# Interface mutations in a minibinder against a UPF0033 domain-containing protein

The starting design was an 88-residue minibinder that laid its first two helices against a largely helical surface of a UPF0033 domain-containing protein from Gammaproteobacteria. Nothing was measured in the laboratory; all structures and all effects on binding were computed predictions.

Target sequence: MEPIILDLREQRCPMALLLAKRATASLSPGESLTILIADPASQRDIEKYMALQLLDCQRTQKHDHCSLMVSKETSSNV

Starting design: SLPEEILGAVERALEQAENGEVSLRQAAQMVELFVEDIAEEFGVSERRVRRRARRAVRRGRRRGSAMEGYAEAFRFFRRLVRRLMRAQ

Computed backbone of the complex, before any changes:
Amino acid sequence: MEPIILDLREQRCPMALLLAKRATASLSPGESLTILIADPASQRDIEKYMALQLLDCQRTQKHDHCSLMVSKETSSNV
Amino acid sequence: SLPEEILGAVERALEQAENGEVSLRQAAQMVELFVEDIAEEFGVSERRVRRRARRAVRRGRRRGSAMEGYAEAFRFFRRLVRRLMRAQ
């Protein structure tokens, strides 16, 4: 399984959110996506979207950006 | 909610186009992304939404510049999303 990286560090709202939504919608069950975000407003928008979609997210804060790893569960009766 | 999130994103895109805060390439890309988002969220024909958005682009370009075309497409998306939200 190869990691998928979406670099949005040069993007801002609403473009960053729109691109993140398309990449997330393309995930198959069991896949994960790493999103790089520099704009704080974009980070808030993207995290809110992921929460509404019930997606698992792991945030790692770096010096000048956030790394958000998003995973899509395989099959769920949760 | 997701419908309200789409509407807010459209309104921000329109503001950026009116204020010259996005490039022509970015605006064009956002038009295509909004077509996909709206069609998926509201279960409407992507092809029909795209055709109507492109018609709005042509209308705005005739009145002004290429950016005015994209602004007109964002105004169309705002009207469409508001209408679809009321129908839910």

On binder helix 1, L2 rested against target Y49 and L52, and E5 against target L17. Binder R12 lay on target P14 and formed a salt bridge with target D45, while binder Q16 hydrogen-bonded to the backbone of target C13. On helix 2, binder M30, L33 and F34 together covered a nonpolar patch made of target P14, M15, L18 and L19. Further along that helix, the acidic E36, D37 and E40 faced the basic pair of target K21 and R22.

Each design was made from the best one up to that point, termed the current lead, and was compared with it. All mutations were in the binder.

## Helix 1 beside target P14 and K21

A13L enlarged a helix 1 alanine that only grazed target P14. The interface of this design was predicted to be far weaker than that of the starting design. The binder could not be placed on the target with confidence, so no new contacts could be assigned. One possibility was that leucine needed more room than the rigid proline ring allowed. Alanine was retained.

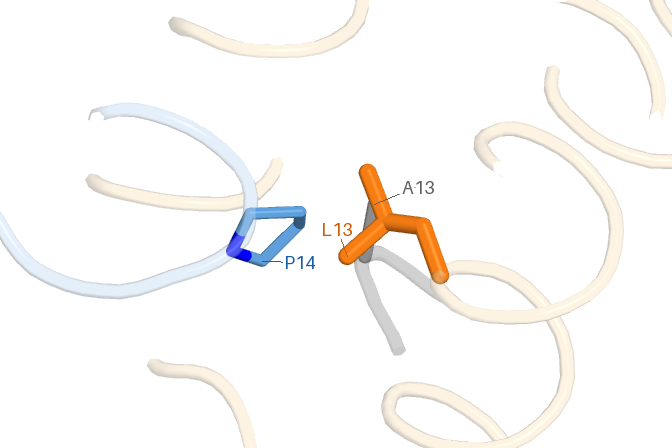
A13L beside target P14, with the old side chain in gray, the new one in orange and the target in blue. Dashes in these pictures mark polar contacts in a single prediction; a bond that most other predictions lack is treated as absent in the text.

I6T replaced a helix 1 isoleucine, in marginal contact with target K21, with a smaller, polar residue. The prediction was that this mutation would improve binding. T6 formed a hydrogen bond with target K21, and elsewhere binder E36 gained a salt bridge with target R22. A hydroxyl group probably suited the lysine's charged tip better than a hydrocarbon did. This design became the current lead.

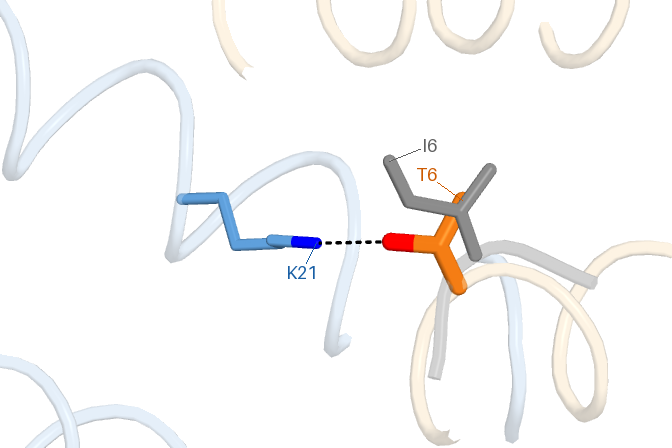
I6T shown with target K21.

## Helix 2 along target M15 to R22

Q29W+D37Y placed two aromatic residues on helix 2. Q29 had lain against target M15, and D37 had both contacted target K21 and formed a salt bridge with it. The computed result pointed to a large loss in affinity. W29 touched target M15 and L19, while Y37 lay against target L18 and K21 and hydrogen-bonded to the backbone of target R22. These contacts may have failed to make up for the missing salt bridge, although the bulk of the tryptophan could also have been responsible. Neither mutation was kept.

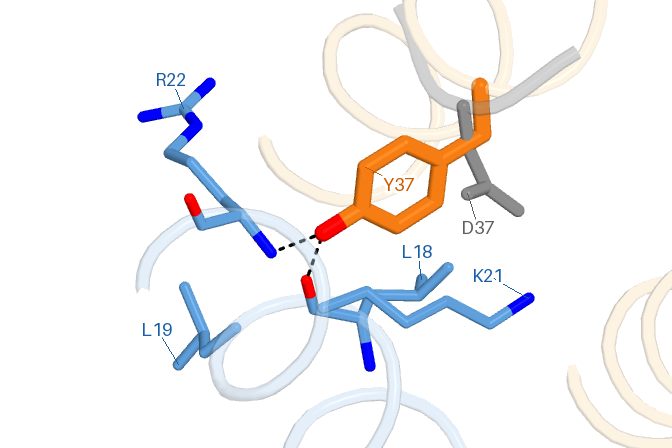
D37Y shown with target L18, L19, K21 and R22.

L33H altered a helix 2 leucine that nestled among target L18, L19 and R22. With this mutation, binding was expected to fall steeply relative to the current lead. H33 still touched target L18 and R22 and added a hydrogen bond to the latter, but it no longer reached target L19, and binder D37 stopped packing against target K21. The hydrogen bond was apparently a poor exchange for nonpolar contact with the target's leucines. L33 was retained.

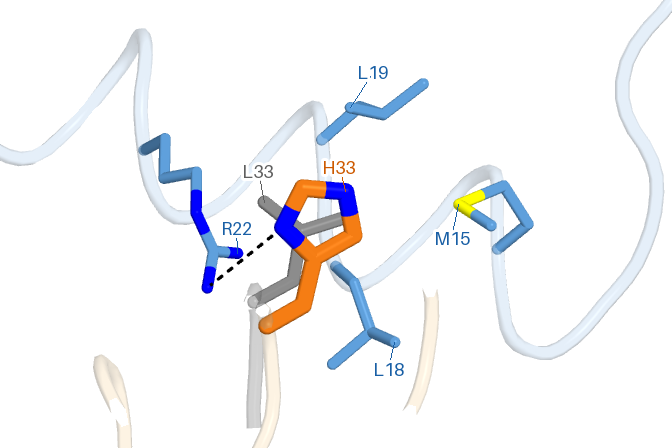
L33H shown with target M15, L18, L19 and R22.

## The binder's N-terminus and the nonpolar patch

S1M+E5G changed the terminal serine, which brushed target L52, and a helix 1 glutamate that lay on target L17 and Y49, close to the like charge of target D45. The design was predicted to bind more loosely than the current lead. Neither M1 nor G5 held a consistent contact with the target, and binder L2 lost its contact with target Y49. Glycine removed the charge repulsion, but it also removed the packing and may have frayed the helix. The effects of the two mutations were not separated, and the design was set aside.

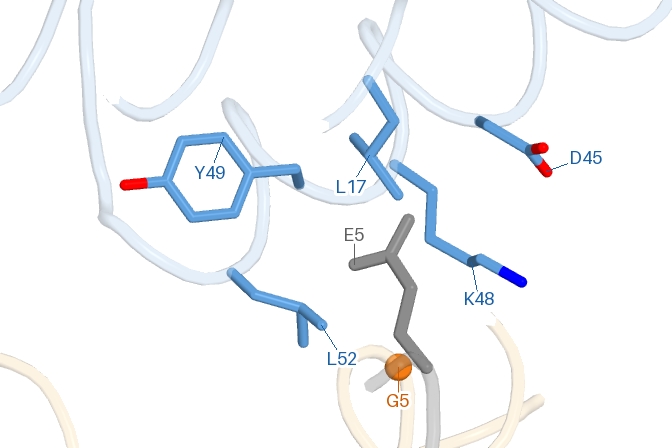
E5G shown with target L17, D45, K48, Y49 and L52.

L2P replaced the leucine at the start of helix 1, which rested on target Y49 and L52. The modelled design bound about as strongly as the current lead. P2 kept the contact with target L52 but not with Y49, suggesting that the leucine's packing on the tyrosine contributed little. Proline is also usually tolerated in the first turn of a helix. The current lead was unchanged.

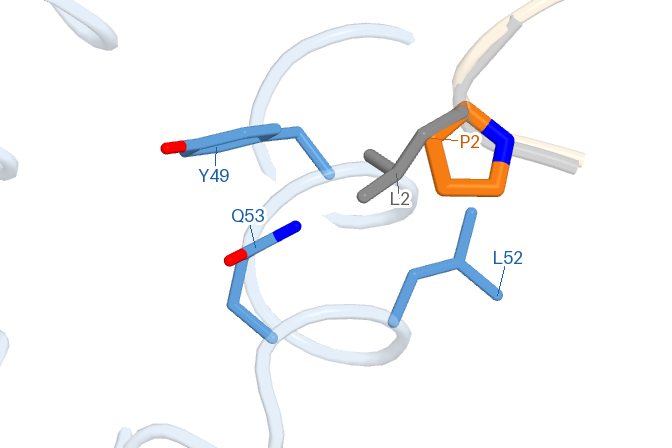
L2P shown with target Y49, L52 and Q53.

L33Q put an amide in place of the helix 2 leucine that contacted target L18, L19 and R22. For this design, the predicted interface was far weaker, and no reliable bound arrangement emerged. Taken with L33H, the result suggested that this part of the target needed a nonpolar partner, since burying a polar group costs it its hydrogen bonds to water. Leucine again stayed.

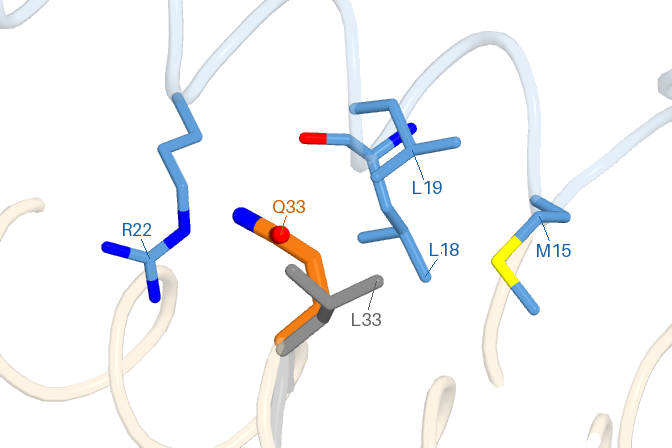
L33Q laid onto the current lead's pose, with target M15, L18, L19 and R22.

L2E+E5M reversed the order of nonpolar and acidic residues near the start of helix 1. L2 had touched target Y49 and L52, and E5 had touched target L17 and Y49 while sitting near target D45. Together, the mutations were predicted to improve binding. E2 formed a salt bridge with target K21, lay against target Y49 and hydrogen-bonded to target Q53. M5 spread across target L17, D45, K48 and Y49. The pair plausibly helped by moving a negative charge from beside an aspartate to beside a lysine while extending the packing, though neither mutation was tested alone. This design, which also carried T6, became the current lead.

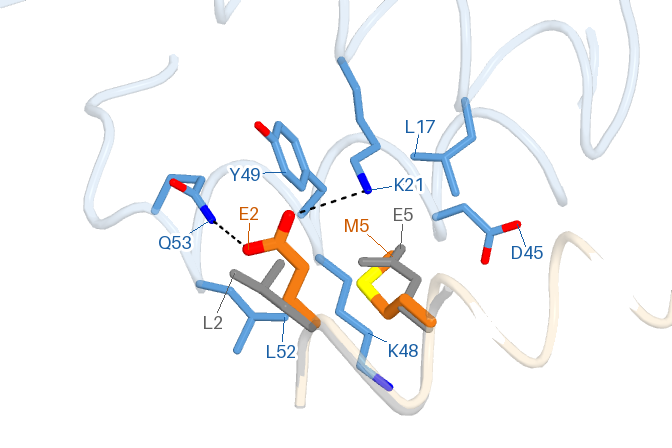
L2E+E5M shown with target L17, K21, D45, K48, Y49, L52 and Q53.

M5Y substituted an aromatic ring for the methionine lying across target L17, D45, K48 and Y49. The prediction indicated a large loss in affinity. Y5 touched only target K48. Binder E2 lost its contact with target Y49, and both E2 and binder E41 lost their salt bridges with target K21. The rigid ring probably could not settle where the flexible methionine had, and disturbed the surrounding interface. M5 was retained.

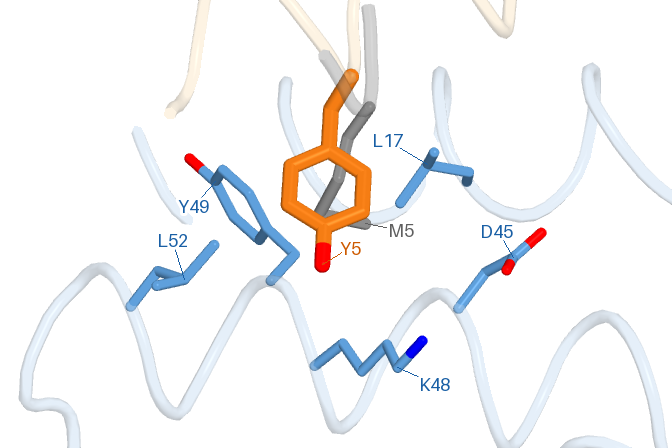
M5Y shown with target L17, D45, K48, Y49 and L52.

## The surface around target P14

A9Q lengthened a helix 1 alanine that made only glancing contact with target P14. Binding was expected to stay level with the current lead. Q9 lay against target P14 and L17 and hydrogen-bonded to target D45. The cost of desolvating and ordering a flexible polar side chain may have offset these contacts. The mutation was not carried forward.

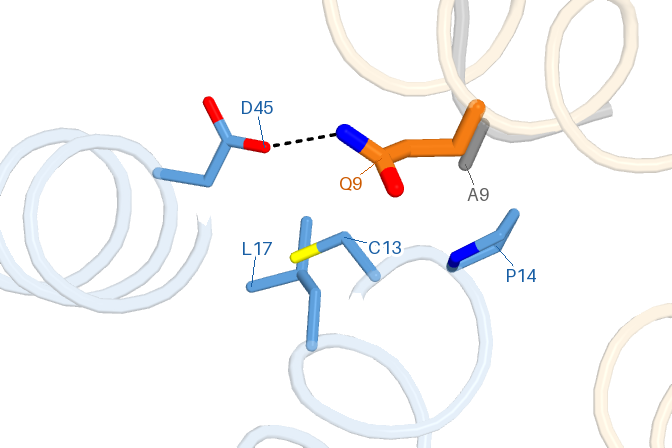
A9Q shown with target C13, P14, L17 and D45.

A13L was next made in the background of E2, M5 and T6, where the alanine still only skimmed target P14. This design was predicted to be a weaker binder than the current lead. Here L13 did settle against target P14, but binder R12 lost its own packing on that proline. The leucine therefore seemed to crowd out a neighbor, in keeping with limited room at this site. A13 was kept.

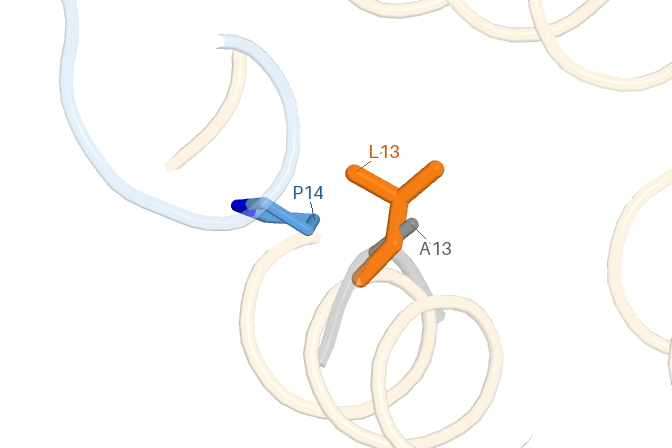
A13L shown with target P14.

A13I+E21K combined a β-branched residue at that same position beside target P14 with a charge reversal in the binder loop, where the backbone of E21 had hydrogen-bonded to target R12. As modelled, the design bound far less strongly than the current lead, and its position on the target was too uncertain for contacts to be read. Crowding at position 13 would agree with both A13L designs, but a lysine near target R12 could also have been unfavorable. Both mutations were dropped.

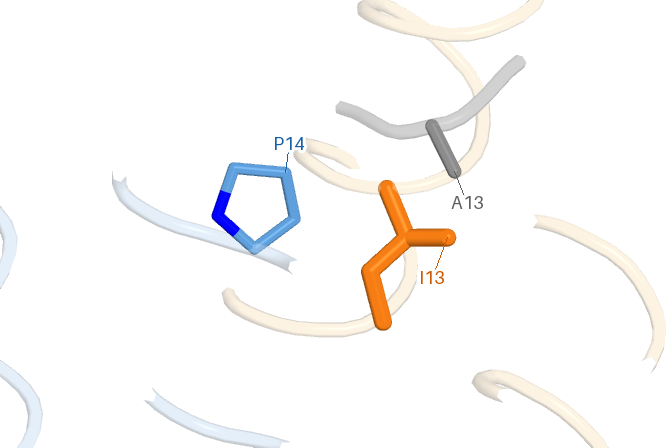
A13I shown with target P14.

M30F exchanged the helix 2 methionine covering target P14, M15 and L18 for an aromatic residue. The interface was predicted to hold about as well as before. F30 covered the same target residues, although binder Q26 lost its contact with target M15. The patch appeared to accept either large nonpolar side chain, and M30 remained in the current lead.

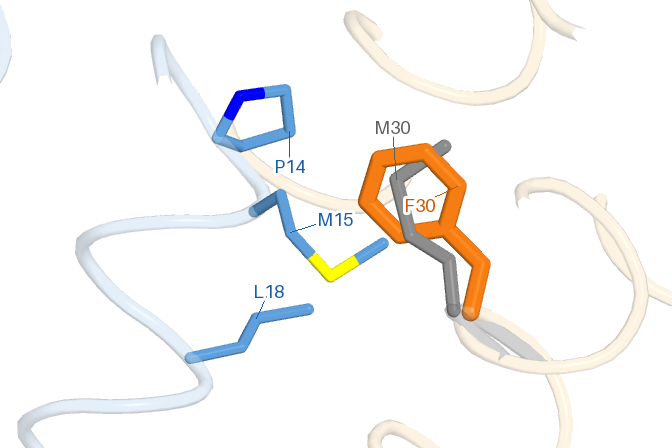
M30F shown with target P14, M15 and L18.

## Both binder helices along target P14 to A25

M30E+D37R made two changes of charge on helix 2. M30 had covered target P14, M15 and L18, while D37 had lain against target L18 and K21 and formed a salt bridge with the lysine. Binding was predicted to be severely compromised, and no dependable model of the complex was obtained. A carboxylate on the nonpolar patch and an arginine facing target K21 were both plausible causes, but their shares could not be distinguished. The design was set aside.

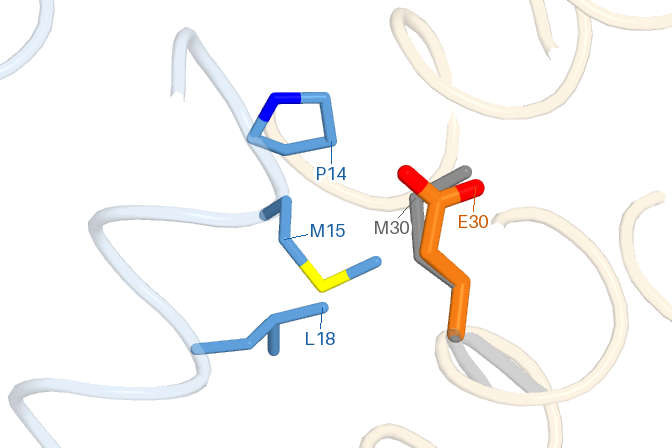
M30E laid onto the current lead's pose, with target P14, M15 and L18.

M5V+T6R changed adjacent helix 1 residues: the methionine spanning target L17, D45, K48 and Y49, and the threonine hydrogen-bonded to target K21. The computed outcome was a large drop in affinity. V5 reached only target K48, and R6 brought a positive charge close to target K21. Binder E2 gained contact with target L52, but binder R12 lost its packing on target P14, and binder E41 its salt bridge with target K21. Reduced packing and charge repulsion may both have contributed. M5 and T6 were kept.

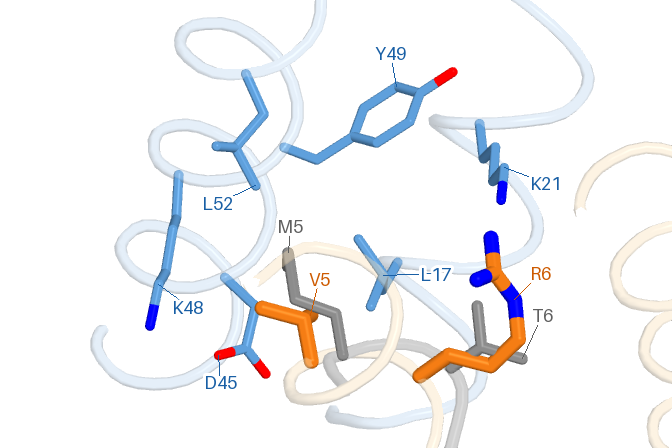
M5V+T6R shown with target L17, K21, D45, K48, Y49 and L52.

E40R reversed the charge of a helix 2 glutamate that had paired with target R22 in the starting design but, in the current lead, only brushed target A25. Binding was expected to increase relative to the current lead. R40 rested against target A25, and no other contact changed. The longer side chain may have covered the small alanine more fully, although so modest a change did not clearly explain the gain. The mutation was carried forward.

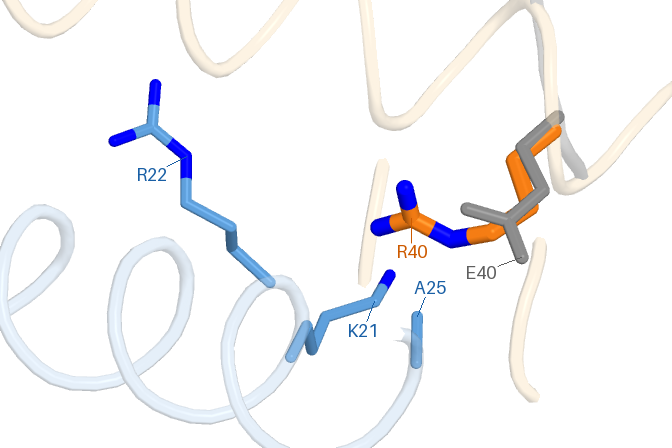
E40R shown with target K21, R22 and A25.

## The interface as a whole

The best design of the series carried L2E+E5M+I6T+E40R. It was predicted to bind far better than the starting design, and its interface was modelled with confidence.

Final design: SEPEMTLGAVERALEQAENGEVSLRQAAQMVELFVEDIAREFGVSERRVRRRARRAVRRGRRRGSAMEGYAEAFRFFRRLVRRLMRAQ

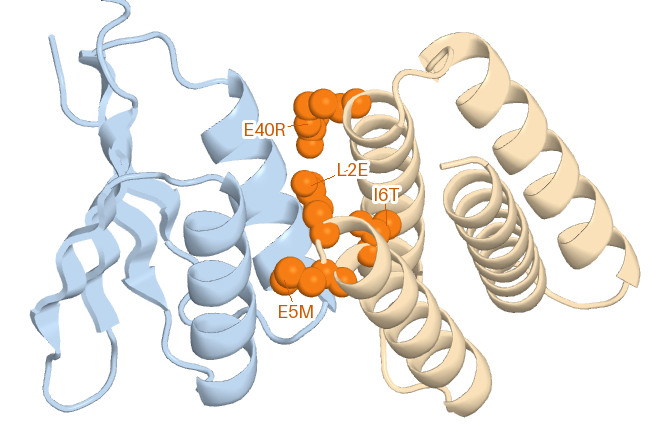
The final complex, with the target in pale blue, the binder in pale orange and the side chains that differ from the starting design as orange spheres.

The predictions favored nonpolar cover for target P14, M15, L18 and L19, supplied by binder L33 and by methionine or phenylalanine at position 30, alongside the unvaried F34. At position 5 they favored a long, flexible methionine between target L17 and Y49. Around target K21 they favored acidic or hydrogen-bonding partners, namely binder E2, T6, D37 and E41, while arginine was preferred to glutamate at position 40, beside target A25. Binder R12, Q16 and E36 added polar links to target D45, C13 and R22, respectively, but were never varied.

The predictions argued against polar residues at position 33, bulky residues at position 13 and tyrosine at position 5. On the less direct evidence of paired mutations, they also disfavored short side chains at position 5, a charge at position 30, replacement of D37, and positive charge directed at target K21.